Designing a minibinder for a bacterial glycosyl transferase

A methionine sits among leucines on the helical surface of the target, a bacterial glycosyl transferase, with charged side chains bordering this oily patch. An 85-residue minibinder meets the site mainly through its strands.

Target sequence: MEEALWKDRLLSVIIPCYNEEKLILDLVMSVLASPVPNKEIIVIDDGSTDGTVHILREAVESLVTKVVYCQENRGKGAAIRRGIAEASGDVIIIQDADFEYSPDFYPQVVEPVLRGQAEACYGSRFAKTRWIKGAYVCNIFANWFLTWLSNCFTGYQLTDMETCFKAVRRDILQSLTLEQERFGIEPEITAKLAKAGCHIVEVPIDYAPRCKSSGKKIGFKDGLQAIACIWKYR

Starting binder: DDGPFLIGLNRFKERDKEGLVRLIMYIMLDGKTLKVYLVNANKKQILAQIEVELTEEEAKRIVKEAKEIPEELFERYLRKLREAQ

Structure prediction before any mutation:
Amino acid sequence: MEEALWKDRLLSVIIPCYNEEKLILDLVMSVLASPVPNKEIIVIDDGSTDGTVHILREAVESLVTKVVYCQENRGKGAAIRRGIAEASGDVIIIQDADFEYSPDFYPQVVEPVLRGQAEACYGSRFAKTRWIKGAYVCNIFANWFLTWLSNCFTGYQLTDMETCFKAVRRDILQSLTLEQERFGIEPEITAKLAKAGCHIVEVPIDYAPRCKSSGKKIGFKDGLQAIACIWKYR
Amino acid sequence: DDGPFLIGLNRFKERDKEGLVRLIMYIMLDGKTLKVYLVNANKKQILAQIEVELTEEEAKRIVKEAKEIPEELFERYLRKLREAQ
């Protein structure tokens, strides 16, 4: 870890959270333990209805910079948009609360943006391999297809457009007028980075599931929404 | 599914050269792995952490009997955390 690179630099970690009472505390601990020395952690509760709010108030607020409690569930995209607005760091990264992506990879994903190699860096699950053991086969094919379709319109050559691990310069990300409230936020961000003339680099991330999480299935309606968003923002 | 569970959360204060520091010990169980963190709540910083692998019987007993950590057990964990540094 190059501490000189992080001198006077801050990473904003945005954690959208909905009904994650079992995982949210352990996730926040892993973010705190990550090898990035200077970070702010912003948790956005998207109107949870289980014990999530209780554990956020009792255990998590002492660990993070800010917790925002939304009145109702509006979707992951809405939570991400709120977190972007609250961020004050130099680079923003999105961290899902479900442990599919390890905070141990923050340096690899964030440092290319800090070094000025690109305005955004995506952690790709597929940069080294086409297959991920333990992942649903339909999710792999859906991700490949959606990424290919996005590349056709944006001109990028990405391998994993749907990745959660998007590190983007804060000033650029906050300048985008984002409007998707749910699953379509990922293609929207990518399309609007392309329209802004931004470069995106990809780095490989090790996704070696220990059968602890099988990932979430992409529903047929979610896939159609992603296609519609890719088309809408072409 | 076996966790992670929050087994205990103990707050206390200590004085250092910069004034009073709020410390929090988090005790968590993930499957058979006991995770203990000592956190500086002012700086949002993990000061020490230990992971201990338990037997299945030990993990089940802890889940069944989980309540406030007795003071003498708390002091034992704190000493082990300091020694692991």

Every structure and outcome here is computed, and none comes from an experiment. Each candidate makes one or more replacements in the incumbent, the best design so far.

1. Q: The binder's Tyr26, on strand 2, touches the target's Leu25, Met29, Ala59 and Leu63 and hydrogen-bonds to the Ala59 backbone. What does Y26L do? A: It is predicted to bind more tightly and becomes the incumbent. Leucine keeps only the Leu25 and Met29 contacts, but the binder's Arg11 and Ile24 now reach target Ser62, and its Ile46 reaches target Met29. These gains may outweigh the losses.

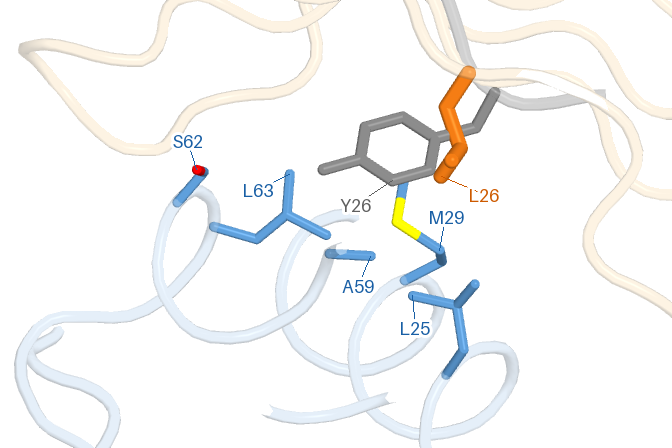
Y26L is shown with the old side chain gray, the new one orange, and target Leu25, Met29, Ala59, Ser62 and Leu63 blue. In every panel, a dashed line is a polar contact in that particular model; the discussion ignores those that don't recur across predictions.

2. Q: On strand 1, the binder's Gly8 has no lasting contact with the target. How does G8L fare? A: It ranks far worse and is dropped. The candidate has no reliable placement on the target, and the contacts do not explain why.

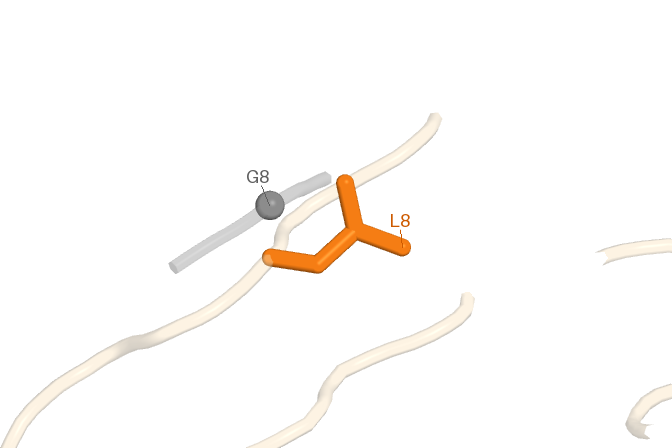
A close-up shows G8L, with no target residue near enough to draw.

3. Q: The binder's Leu9, also on strand 1, rests against target Ala59. What follows from L9I? A: Predicted binding is far weaker, so leucine stays. No dependable binding arrangement emerges. Isoleucine is equally hydrophobic but branches closer to the backbone, which may fit this spot poorly.

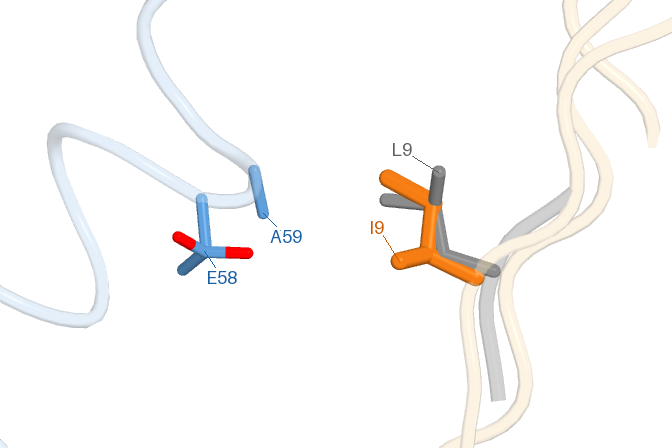
L9I appears beside target Glu58 and Ala59.

4. Q: Lys35, on the binder's strand 3, forms a salt bridge with target Asp26. Is K35N expected to help or hurt? A: It is expected to hurt greatly and is discarded. The binder's position becomes uncertain, probably because short, neutral asparagine supplies neither the reach nor the charge of lysine.

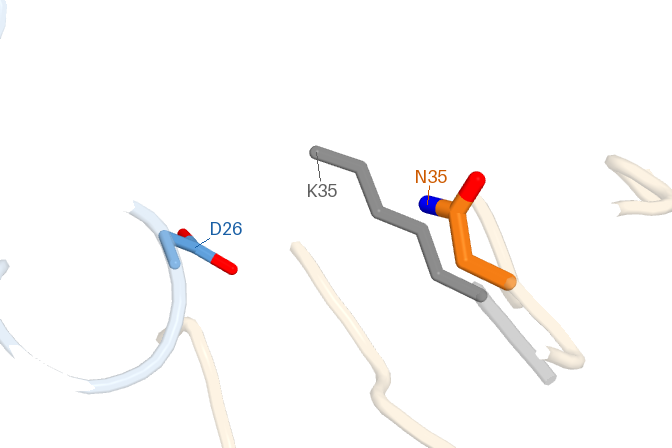
K35N is drawn with target Asp26.

5. Q: The binder's Asp30, on strand 2, lies near another negative side chain, target Asp26. What happens with D30R? A: The candidate ranks better and takes over as incumbent. Arg30 forms a salt bridge with target Asp26 and a hydrogen bond to the backbone of target Lys22. Turning repulsion into attraction likely outweighs the contacts lost elsewhere with target Glu58 and Leu25.

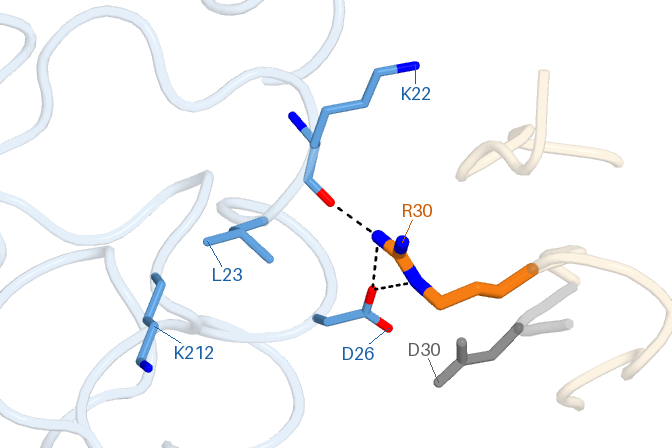
D30R is shown among target Lys22, Leu23, Asp26 and Lys212.

6. Q: Binder Arg11, on strand 1, hydrogen-bonds to target Ser62. Binder Lys44, on strand 4, touches target Leu32, Leu63, Val64 and Thr65, and its backbone bonds to target Lys39. What do R11Y and K44W do together? A: They are predicted to diminish binding sharply, and neither is kept. No convincing complex forms. Bulky rings may fit poorly where flexible, positive chains were, though the two effects cannot be separated.

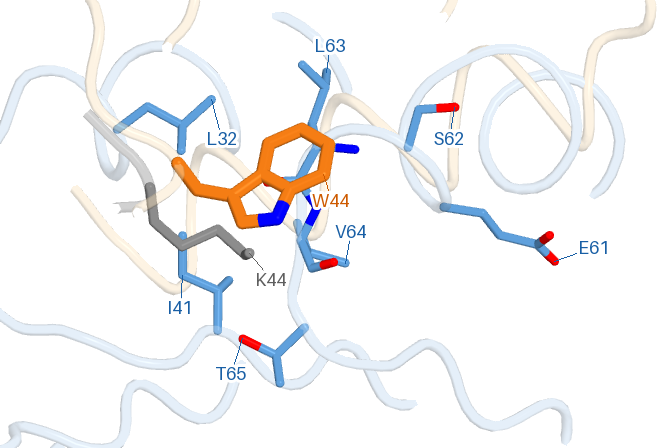
K44W is overlaid on the earlier pose, near target Leu32, Ser62, Leu63, Val64 and Thr65.

7. Q: In the incumbent, binder Leu26 touches only target Met29. How does restoring tyrosine with L26Y compare? A: It ranks worse, so the incumbent stands. Tyrosine regains its original contacts, including the bond to target Ala59, but binder Ile24 loses hold of target Ser62 and Leu63. In this setting the ring may cost more in neighboring packing than it adds.

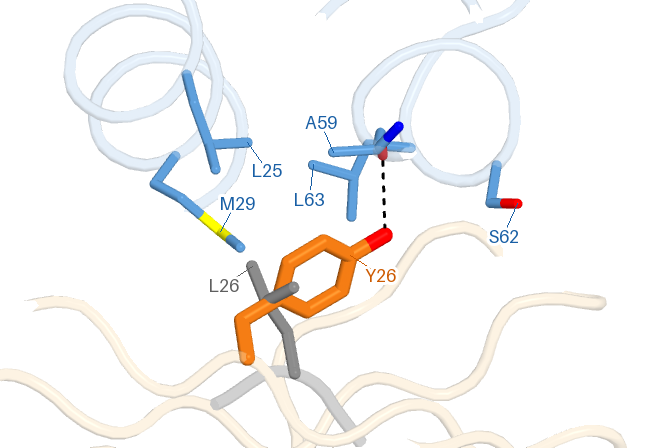
L26Y appears with target Leu25, Met29, Ala59, Ser62 and Leu63.

8. Q: Binder Leu6, on strand 1, lies against target Glu58 and Ala59, while binder Ile24, on strand 2, meets target Ser62 and Leu63. What comes of L6I with I24W? A: This candidate is predicted to bind far more weakly and is set aside. It cannot be placed with confidence. Altered branching or tryptophan's bulk could disturb the packing, but neither is tested alone.

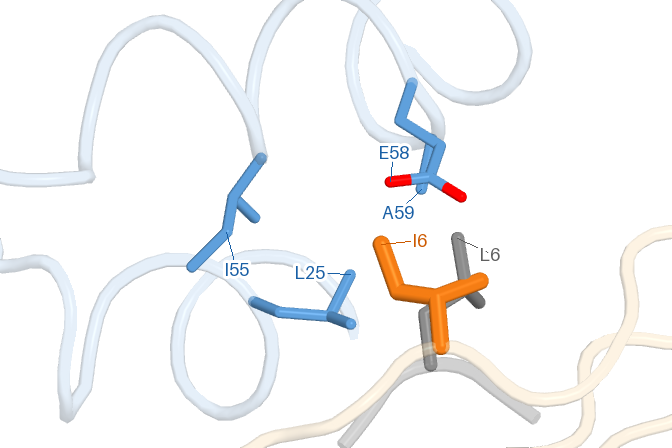
L6I is drawn with target Leu25, Ile55, Glu58 and Ala59.

9. Q: Arg61, on the binder's first helix, makes no persistent target contact. What is the effect of R61K? A: The ranking is essentially unchanged, and the incumbent keeps arginine. Lysine does not engage the target either, so preserving the charge away from the interface probably alters little.

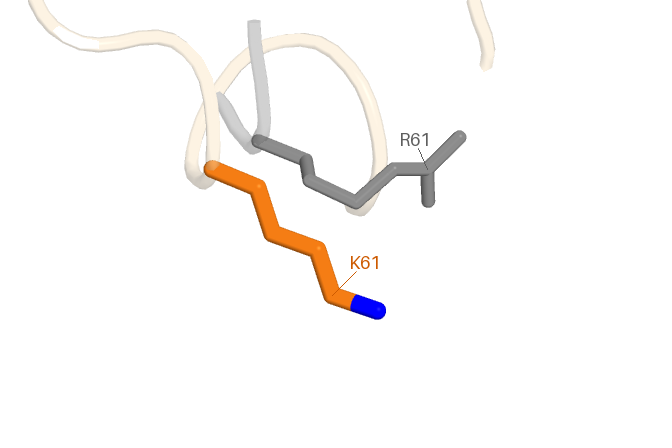
R61K is shown with no target residue in drawing range.

10. Q: Binder Pro4, in a loop, touches target Lys22, and binder Arg11 bonds to target Ser62. How do P4W and R11S fare? A: The pair ranks far worse and is rejected. The binder shifts: Trp4 meets target Asp26, Ser11 has no steady partner, and Arg30 loses its salt bridge. The lost polar contacts may explain the decline, with either replacement possibly responsible.

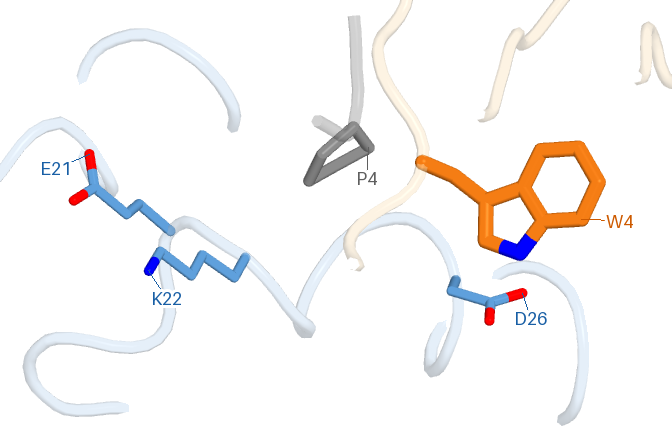
P4W appears near target Glu21, Lys22 and Asp26.

11. Q: The binder's Val52, on strand 4, has no regular partner on the target. What does V52K do? A: It is expected to hurt, so valine remains. Lysine also finds no partner, while binder Gln45 loses a hydrogen bond to the backbone of target Pro37. Valine generally favors strands, so the effect may pass through the binder's own structure.

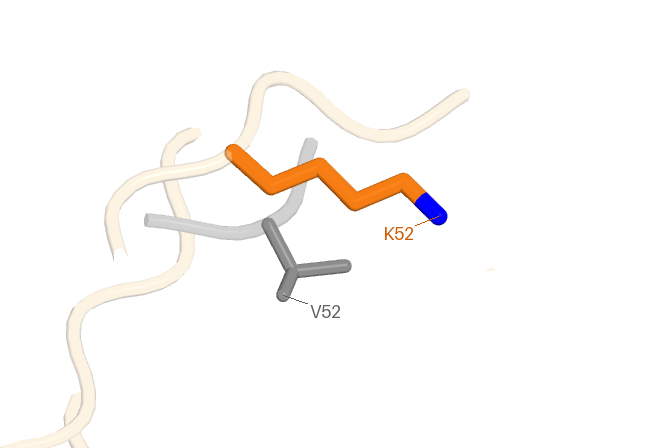
A close-up shows V52K, without nearby target residues.

12. Q: Binder Asp1, in a loop, forms a salt bridge with target Lys22. Binder Arg30 pairs with target Asp26 and bonds to the Lys22 backbone. What follows from D1L with R30E? A: Predicted binding diminishes greatly, and both are dropped. The binder moves, and neither new residue holds the target. Glutamate plausibly restores the repulsion with target Asp26, although losing binder Asp1 may also matter.

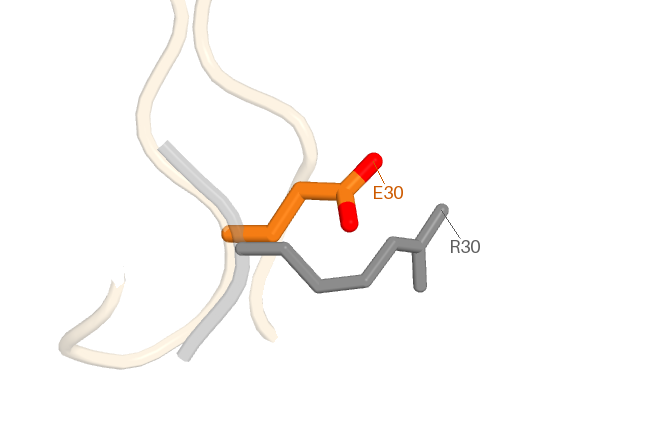
A close-up shows R30E, with no target residue drawn.

13. Q: Neither Met25, on the binder's strand 2, nor Ile69, in one of its loops, steadily touches the target. How do M25V and I69N compare with the incumbent? A: Together they rank better, and both carry forward. The new residues also stay off the target, while binder Leu9 gains contact with target Ser62. A subtle adjustment of the fold is possible, but neither replacement can take sole credit.

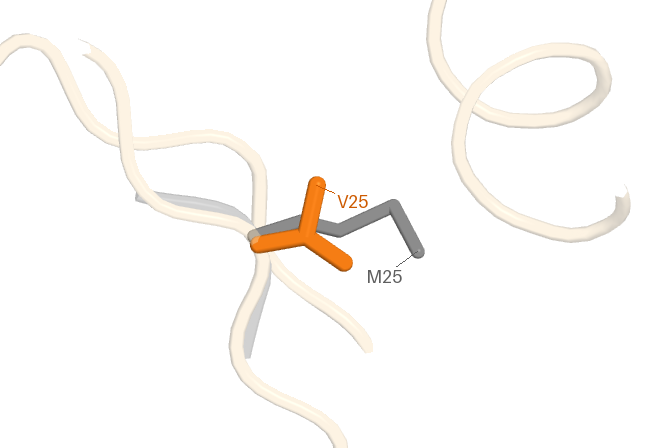
M25V is shown with no target residue close enough to include.

14. Q: Binder Leu26 now touches target Leu25 and Met29. Binder Lys44 lies against target Leu32, Lys39, Leu63, Val64 and Thr65. What happens with L26F and K44W? A: The candidate is predicted to bind much more weakly and is not kept. Phe26 adds target Ala59 and Leu63, and Trp44 adds target Ser62 and a hydrogen bond to Thr65. However, the binder's Leu9, Ile24 and Val39 each lose a contact, suggesting that the rings displace their neighbors.

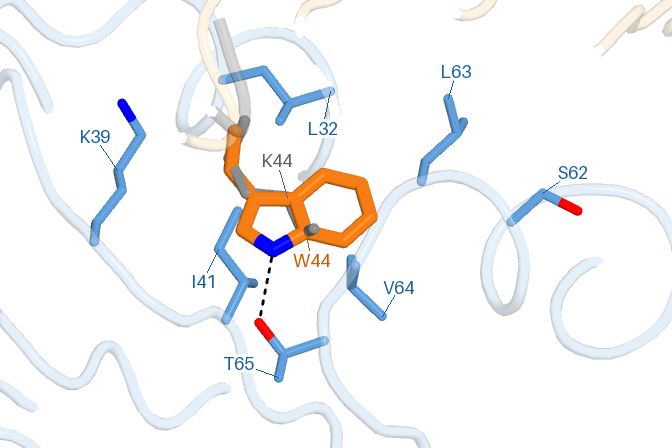
K44W is drawn among target Leu32, Lys39, Ser62, Leu63, Val64 and Thr65.

15. Q: Binder Gly8 still lacks a steady target contact, and binder Leu26 rests on target Leu25 and Met29. What do G8L and L26Y do together? A: They are predicted to boost binding, giving a new incumbent. Leu8 stays off the target, while Tyr26 adds target Ala59 and Leu63 and bonds to the Ala59 backbone. Binder Arg11 also regains its bond to target Glu58. Each replacement ranked lower alone in an earlier incumbent, so the benefit likely depends on their pairing or on the intervening changes.

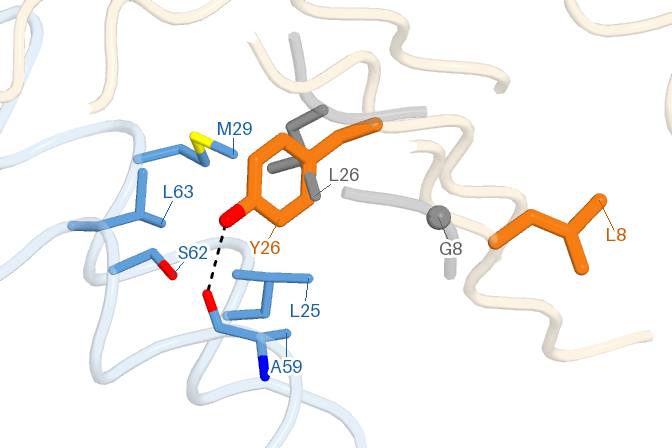
L26Y and G8L appear with target Leu25, Met29, Ala59, Ser62 and Leu63.

16. Q: The binder's Met28, on strand 2, spans target Leu25, Asp26 and Met29. How does M28L fare? A: It ranks about the same, so methionine stays. Leucine retains only the Asp26 contact, while binder Phe5 picks up target Glu21. The position appears to tolerate a shorter hydrophobic side chain.

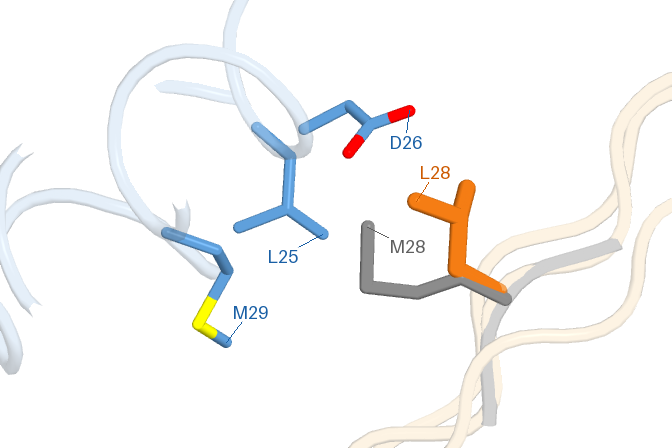
M28L is shown beside target Leu25, Asp26 and Met29.

The best design overall is candidate 15, which ranks far better than the start and has a confidently predicted interface. It carries G8L, M25V, D30R and I69N, with tyrosine back at position 26.

Final binder: DDGPFLILLNRFKERDKEGLVRLIVYIMLRGKTLKVYLVNANKKQILAQIEVELTEEEAKRIVKEAKENPEELFERYLRKLREAQ

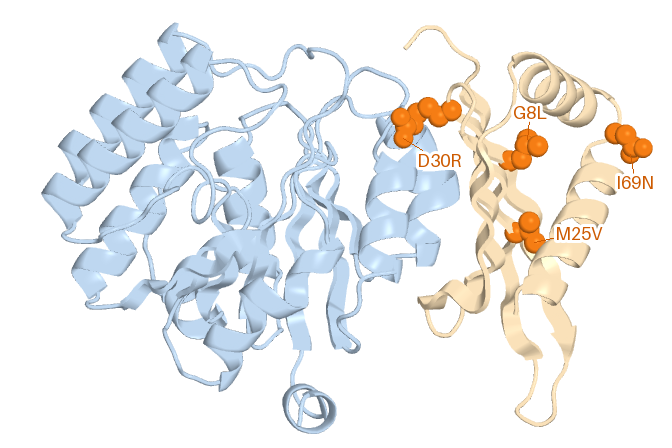
The whole final complex shows the target in pale blue and the binder in pale orange, with side chains that differ from the start as orange spheres.

Against this target, the predictions favor long, positive side chains at binder positions 30 and 35, where arginine and lysine both pair with target Asp26. They also favor a hydrophobic face over target Leu25, Met29, Leu32, Ala59 and Leu63, supplied by binder residues including Leu9, Tyr26, Met28, Tyr37, Val39 and Ile46. Binder position 28 accepts methionine or leucine. At position 26 the choice between leucine and tyrosine depends on context, with tyrosine favored alongside binder Leu8, Val25 and Asn69. The binder's flexible Arg11 and Lys44 add hydrogen bonds around target Glu58 and Ser62.

The predictions disfavor an acid at binder position 30, asparagine at 35, isoleucine at 9 and lysine at 52. Every candidate with tryptophan at 4, 24 or 44 also ranks far worse, though each carries a second replacement. Complementary charge and a good fit among neighbors appear to suit this site better than added bulk.